Designing a minibinder against the HAD domain of an Ostreococcus RNA repair protein

This site asks a binder to cover a few hydrophobic side chains while satisfying the acidic and basic groups around them. The target is the Swiss Army Knife RNA repair protein HAD domain-containing protein from Ostreococcus, and the binder has three helices and an acidic tail. Nothing here has been tested at the bench; structures and binding effects alike are computed.

Target: MATDASETMVEDAVGAEDGFEELHVFDFDGTLVDTPTPKEGMRSYEIATGREWPFQGWWGRAESLEPPLTMASGPALDEYRESAANATVARVMMTGRRGKLRQSVEAVMRSFDINCHEHIFNCTGHDTLSYKQNELRRLVKKYKPKRVRIWEDRISHAREFQDMDVEFRSTHGVESWRVTLVEPSNDF

Starting binder: MSERQERIAAELKRRYGDNPTLFEFLLRHLLSSGPNPPESLEELAEQVRQADRERARSRGSDDDDDR

The predicted pose of the binder on its target:
């Protein structure tokens, strides 16, 4: 009776999945790493090779993440490094790219010294927003964080993720829920 | 700014004012809507969602080709 409460309080103090207090979720493209976009990337490919982009699609092609294309630091990379320096933070990369691109994405991440506790890819067949919302729910249940931070470059997704704060603050013990919209591309 | 835009801007500030990057971006979209301003926050949200979809399409991304 009394011992259960005492041991529960100690376990609750460490009760995050791996002793984490915070959950930080980072998008990949345009957030952690400034990866080439279809319009500019296909142009860069043509300049570098002398040939038109020979594949169907862009985001599903590993070649969009390989030489001669180049990658740059993303607008959230400094914040990622702050997260990585904090042992109480579970770090997650969550991308809409498909699972077949894991090796390519993780190779780029390694080149920027990015390594997260989870690297999540869309293997679900659902649209990107729905898949990401479901993964956010799973992550909160798994890590039981007091604080959640999410970085996203798509304004419509950032708005939807921010609106999820009501769901978690009342039912999951999340004390803080914050979505950071990083420098959106020139879409407005 | 029209009375409708002021009402929507006030709602944006009420709901997203504590998130300045999101608030400023949505406000900029509202104020740049030109002759066809949204009539509600819900319509603004739909315009932004539609613009995200059009951006993906116009940049050569198709089908299940997403990030």
């Amino acid at each position: 009776m009394a011992t259960d409460a005492s041991e529960t309080m100690v376990e609750d103090a460490v009760g995050a999945e791996d002793g984490f207090e915070e959950l930080h979720v980072f998008d990949f493209d345009g957030t952690l790493v400034d990866t080439p976009t279809p319009k500019e990337g296909m142009r860069s490919y043509e300049i570098a090779t002398g040939r038109e982009w020979p594949f169907q699609g862009w985001w599903g092609r590993a070649e969009s993440l390989e030489p001669p294309l180049t990658m740059a630091s993303g607008p959230a990379l400094d914040e990622y490094r702050e997260s990585a320096a904090n042992a109480t933070v579970a770090r997650v990369m969550m991308t809409g790219r498909r699972g077949k691109l894991r090796q390519s994405v993780e190779a780029v991440m390694r080149s920027f010294d990015i390594n997260c506790h989870e690297h999540i890819f869309n293997c679900t067949g659902h649209d990107t927003l729905s898949y990401k919302q479901n993964e956010l729910r799973r992550l909160v249940k798994k890590y039981k964080p007091k604080r959640v931070r999410i970085w996203e470059d798509r304004i419509s997704h950032a708005r939807e993720f921010q609106d999820m704060d009501v769901e978690f603050r009342s039912t999951h013990g999340v004390e803080s829920w914050r979505v950071t919209l990083v420098e959106p591309s020139n879409d407005f | 700014m029209s009375e409708r835009q002021e009402r929507i801007a006030a709602e944006l500030k009420r709901r997203y004012g504590d998130n300045p990057t999101l608030f400023e971006f949505l406000l900029r979209h509202l104020l740049s809507s030109g002759p066809n301003p949204p009539e509600s926050l819900e319509e603004l949200a739909e315009q932004v969602r539609q613009a995200d979809r059009e951006r993906a399409r116009s940049r050569g991304s198709d089908d299940d080709d997403d990030r």

Each design mutates the parent, meaning the best binder so far.

Arg49Ser changes a helix 3 arginine that pairs with target Glu160 but lies near target Arg159. The prediction: a better binder, which becomes the parent. Serine only grazes target Ile155 and Ser156, while binder Thr21 and Leu22 settle against target Leu181. Relief of charge repulsion may contribute in this setting.

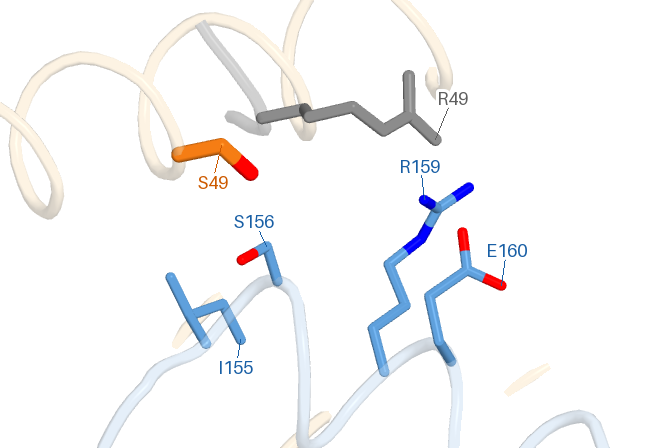
Arg49Ser beside target Ile155, Ser156, Arg159 and Glu160, with the old side chain gray, the new one orange and target residues blue. Here and below, any dashes link polar atoms that lie close in one sampled model; the text goes by what most predictions agree on, which may be fewer bonds.

Pro20Leu replaces the proline opening helix 2, which brushes target Arg178. From what the model says, it likely diminishes binding, so the parent stays. Leucine finds no lasting partner, and binder Leu22 leaves target Leu181. Proline's rigidity may help position the helix.

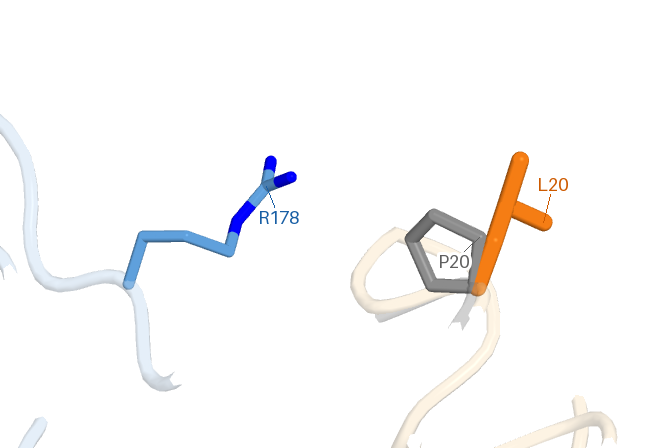
Pro20Leu near target Arg178.

Asp18Glu and Leu26Val come together. The loop aspartate's backbone hydrogen bonds to target Arg178, and the helix 2 leucine rests on target Ile155. Here the pair lowers predicted binding sharply and is dropped. Both contacts fade to a light touch, so either could be responsible.

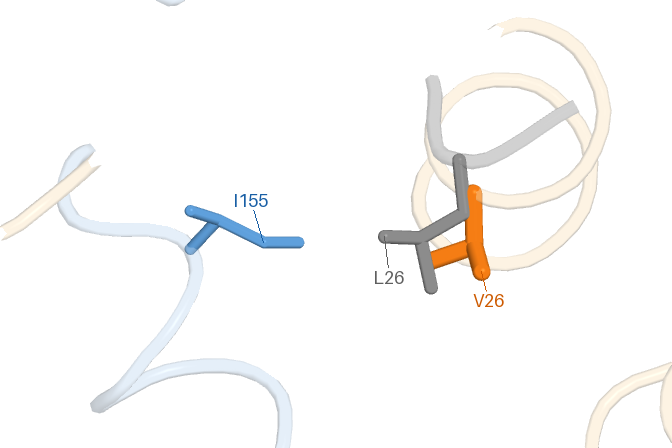
Leu26Val beside target Ile155.

His29Phe and Asp66Glu alter a helix 2 histidine lying against target Phe188 and a tail aspartate bonded to target Thr128 and Arg154. The modelled result: essentially no change in binding, and the parent stands. Phenylalanine keeps the packing, while glutamate trades the old bonds for a backbone hydrogen bond with target Arg97. Small effects could be cancelling.

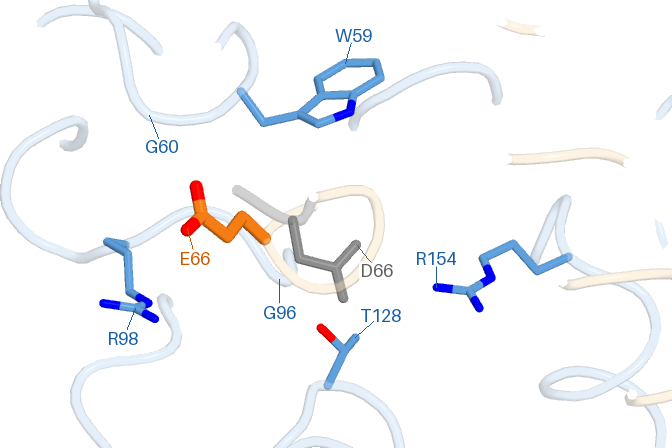
Asp66Glu among target Trp59, Gly60, Gly96, Arg98, Thr128 and Arg154.

Ala45Tyr enlarges a helix 3 residue touching target Arg159. By the model's account, it likely enhances binding, and it is carried forward. Tyrosine meets the same arginine, plausibly covering more of it, as aromatic rings do well. Salt bridges also appear from binder Arg28 to target Glu183 and from binder Glu42 to target Arg159.

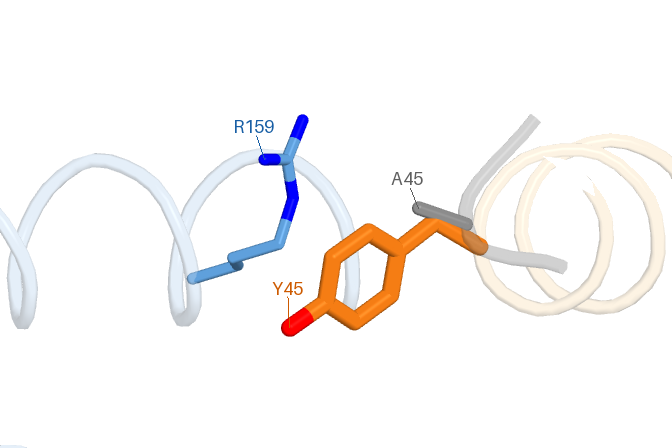
Ala45Tyr beside target Arg159.

Phe25Leu changes the helix 2 ring that sits against target Ile155, Leu181 and Glu183. Here predicted binding falls steeply, and phenylalanine stays. The binder can no longer be placed reliably, suggesting that leucine is too small to span this patch.

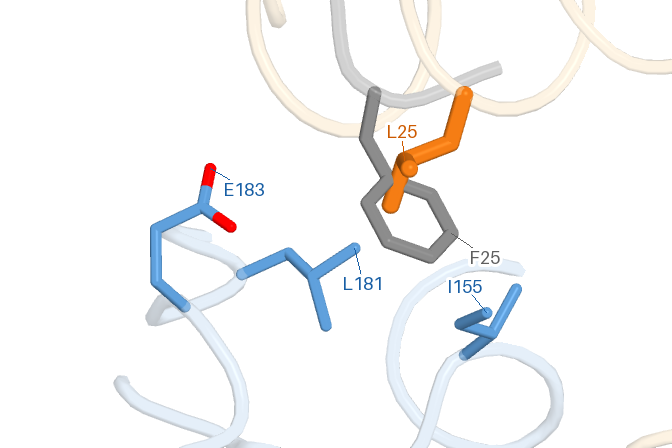
Phe25Leu with target Ile155, Leu181 and Glu183.

Arg15Tyr removes a helix 1 positive charge close to target Arg159. The forecast: about the same binding, so the parent is kept. Tyrosine makes no persistent contact, and any repulsion it relieves seems to matter little.

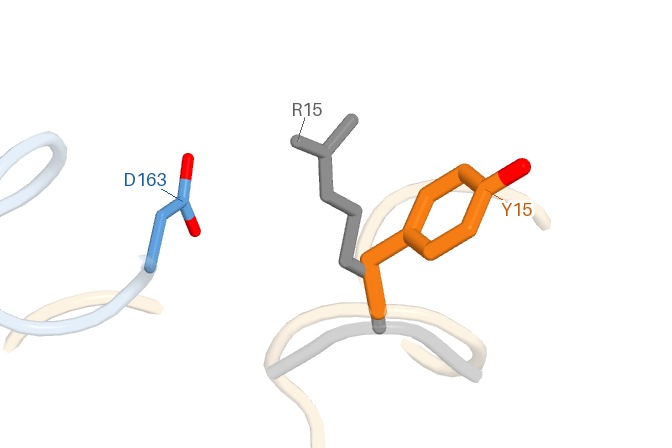
Arg15Tyr near target Asp163.

Thr21Ile alters a helix 2 threonine that nestles against target Leu181 and hydrogen bonds to its backbone. The model says this likely diminishes binding greatly, and it is discarded. No dependable binding geometry emerges. Isoleucine is also branched but lacks the hydroxyl, probably leaving that backbone without a partner.

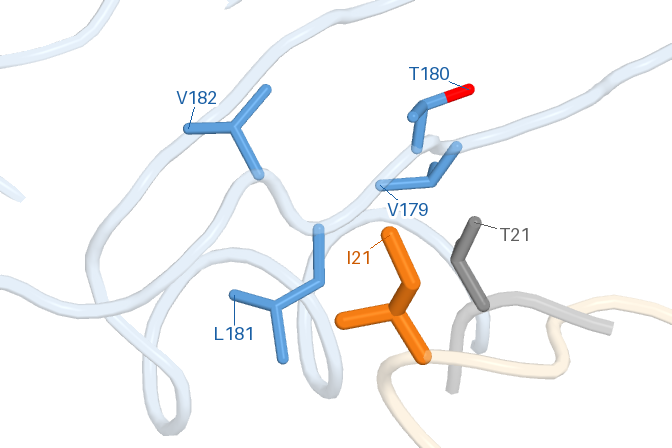
Thr21Ile beside target Val179, Thr180, Leu181 and Val182.

Arg28Ser and Asp66Ser take away the helix 2 charge paired with target Glu183 and the tail charge that engages target Thr128 and Arg154. Here computed binding drops heavily, and neither is kept. Binder Ser28 loses touch with the target, Ser66 bonds backbone to backbone with target Arg97, and the binder shifts. The two effects cannot be separated.

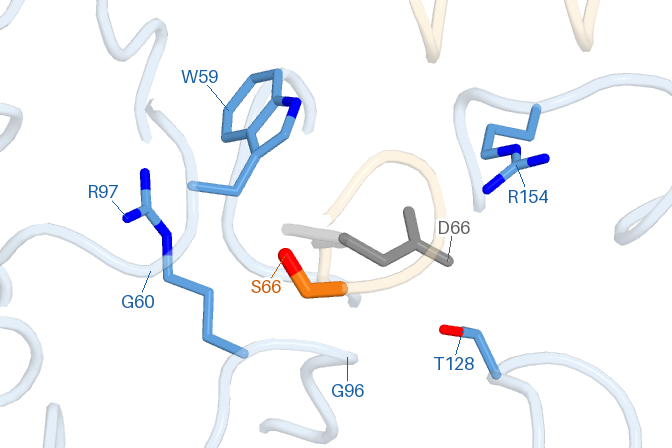
Asp66Ser among target Trp59, Gly60, Gly96, Arg97, Thr128 and Arg154.

Val48Phe enlarges a helix 3 residue resting on target Ile155. The prediction: a much worse binder, so valine remains. The ring still reaches that isoleucine, but binder Thr21 loses its hydrogen bond to target Leu181, and binder Leu22 its packing there. The bulk probably pushes helix 2 out of place.

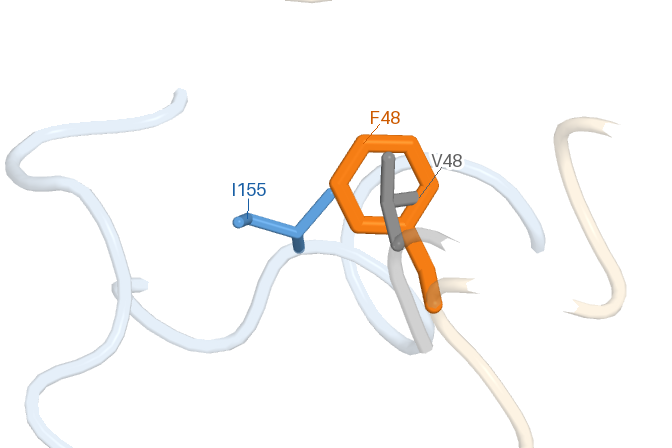
Val48Phe beside target Ile155, with the old binder superimposed on the new pose.

Tyr16Ala trims a helix 1 ring that lies against target Arg159 and Gln162 and hydrogen bonds to target Asp163. Going by the model, it likely weakens binding severely, and the parent stays. The complex becomes too uncertain to read, presumably because a methyl group replaces neither ring nor hydroxyl.

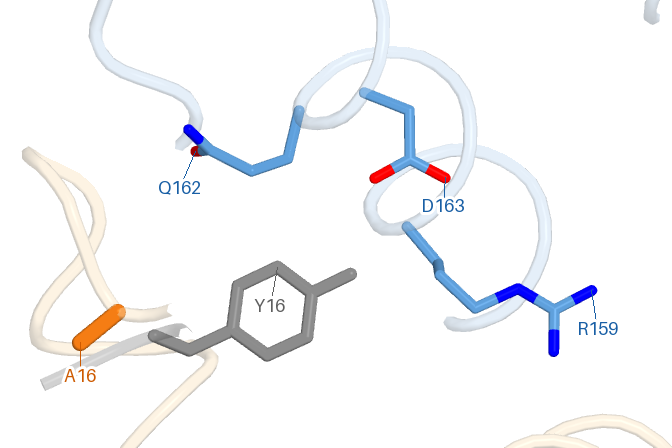
Tyr16Ala with target Arg159, Gln162 and Asp163.

Asp66Leu puts a hydrophobic side chain where the tail bonds to target Thr128 and Arg154. Here it raises predicted binding and joins the parent. Leucine leans on target Arg98, and the neighborhood rearranges: binder Ala56 meets target Trp59, and binder Asp65 now serves the aspartate's former partners. That handover may explain why the charge is dispensable.

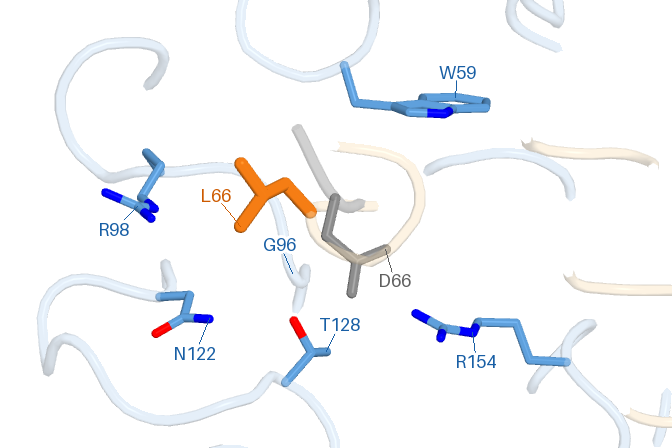
Asp66Leu among target Trp59, Gly96, Arg98, Asn122, Thr128 and Arg154.

Thr21Gln lengthens the polar side chain that touches and hydrogen bonds to target Leu181. The computed result: a worse binder, so threonine is retained. Glutamine preserves both interactions, but binder Tyr16 loses a hydrogen bond to target Arg159. With the isoleucine result, this suggests that the position needs compactness as well as polarity.

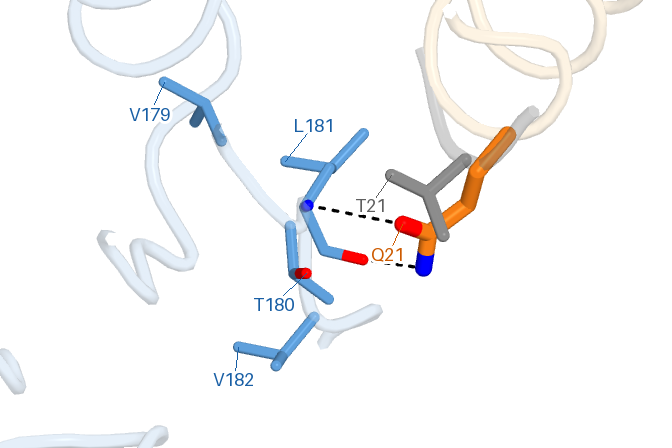
Thr21Gln beside target Val179, Thr180, Leu181 and Val182.

Asp65His replaces the tail aspartate that hydrogen bonds to target Thr128 and pairs with target Arg154. From what the model says, it likely diminishes binding by a wide margin, and it is set aside. Histidine holds the threonine only through its own backbone, and binder Ala56 leaves target Trp59. The carboxylate probably anchors the rearranged tail.

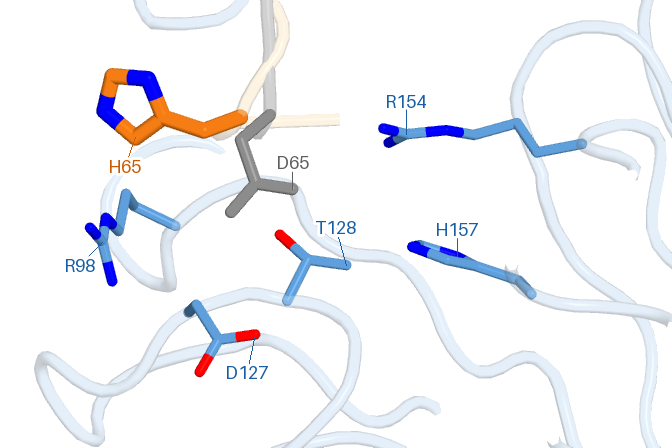
Asp65His among target Arg98, Asp127, Thr128, Arg154 and His157.

Ser49Arg and Asp52Glu change helix 3 residues that skim the target, the serine at Ile155 and Ser156, the aspartate from Asp153 to Ile155. Here the pair raises predicted binding and is adopted. The binder shifts, and its Glu52 lies along target Arg154 and Ile155, hydrogen bonding to the backbone of target Ile155 and Ser156 and to the serine's side chain. An acid suits the exposed amides at the start of a helix, and glutamate's reach may help. The restored arginine only brushes target Ser156, apparently clear of the earlier repulsion, but neither mutation is tested alone.

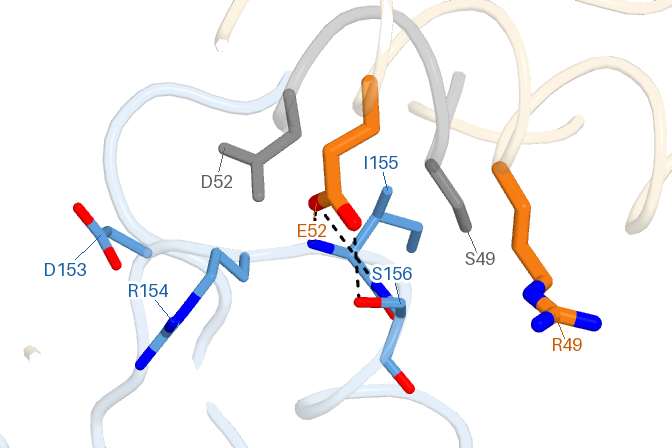
Asp52Glu and Ser49Arg with target Asp153, Arg154, Ile155 and Ser156.

That design is the best overall. It differs from the start by Ala45Tyr, Asp52Glu and Asp66Leu, and is predicted to bind far better, with a confidently modelled interface.

Final binder: MSERQERIAAELKRRYGDNPTLFEFLLRHLLSSGPNPPESLEELYEQVRQAERERARSRGSDDDDLR

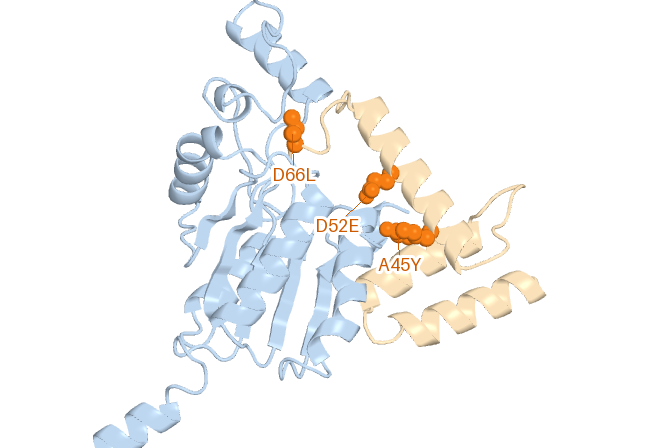
The final complex, with the target pale blue, the binder pale orange and side chains that differ from the start as orange spheres.

The predictions favor a binder with a large aromatic at position 25 across target Ile155 and Leu181, a short hydrogen-bonding side chain at 21 for the target Leu181 backbone, and tyrosines at 16 and 45 around target Arg159. They favor proline at 20, a compact hydrophobic residue at 48 and, at least alongside binder Arg49, glutamate at 52 facing target Ser156. In the tail, they prefer leucine at 66, with aspartate kept at 65 near target Thr128. They argue against shrinking the aromatic anchors, crowding target Ile155, making position 21 nonpolar or longer, and replacing the acid at 65 with histidine.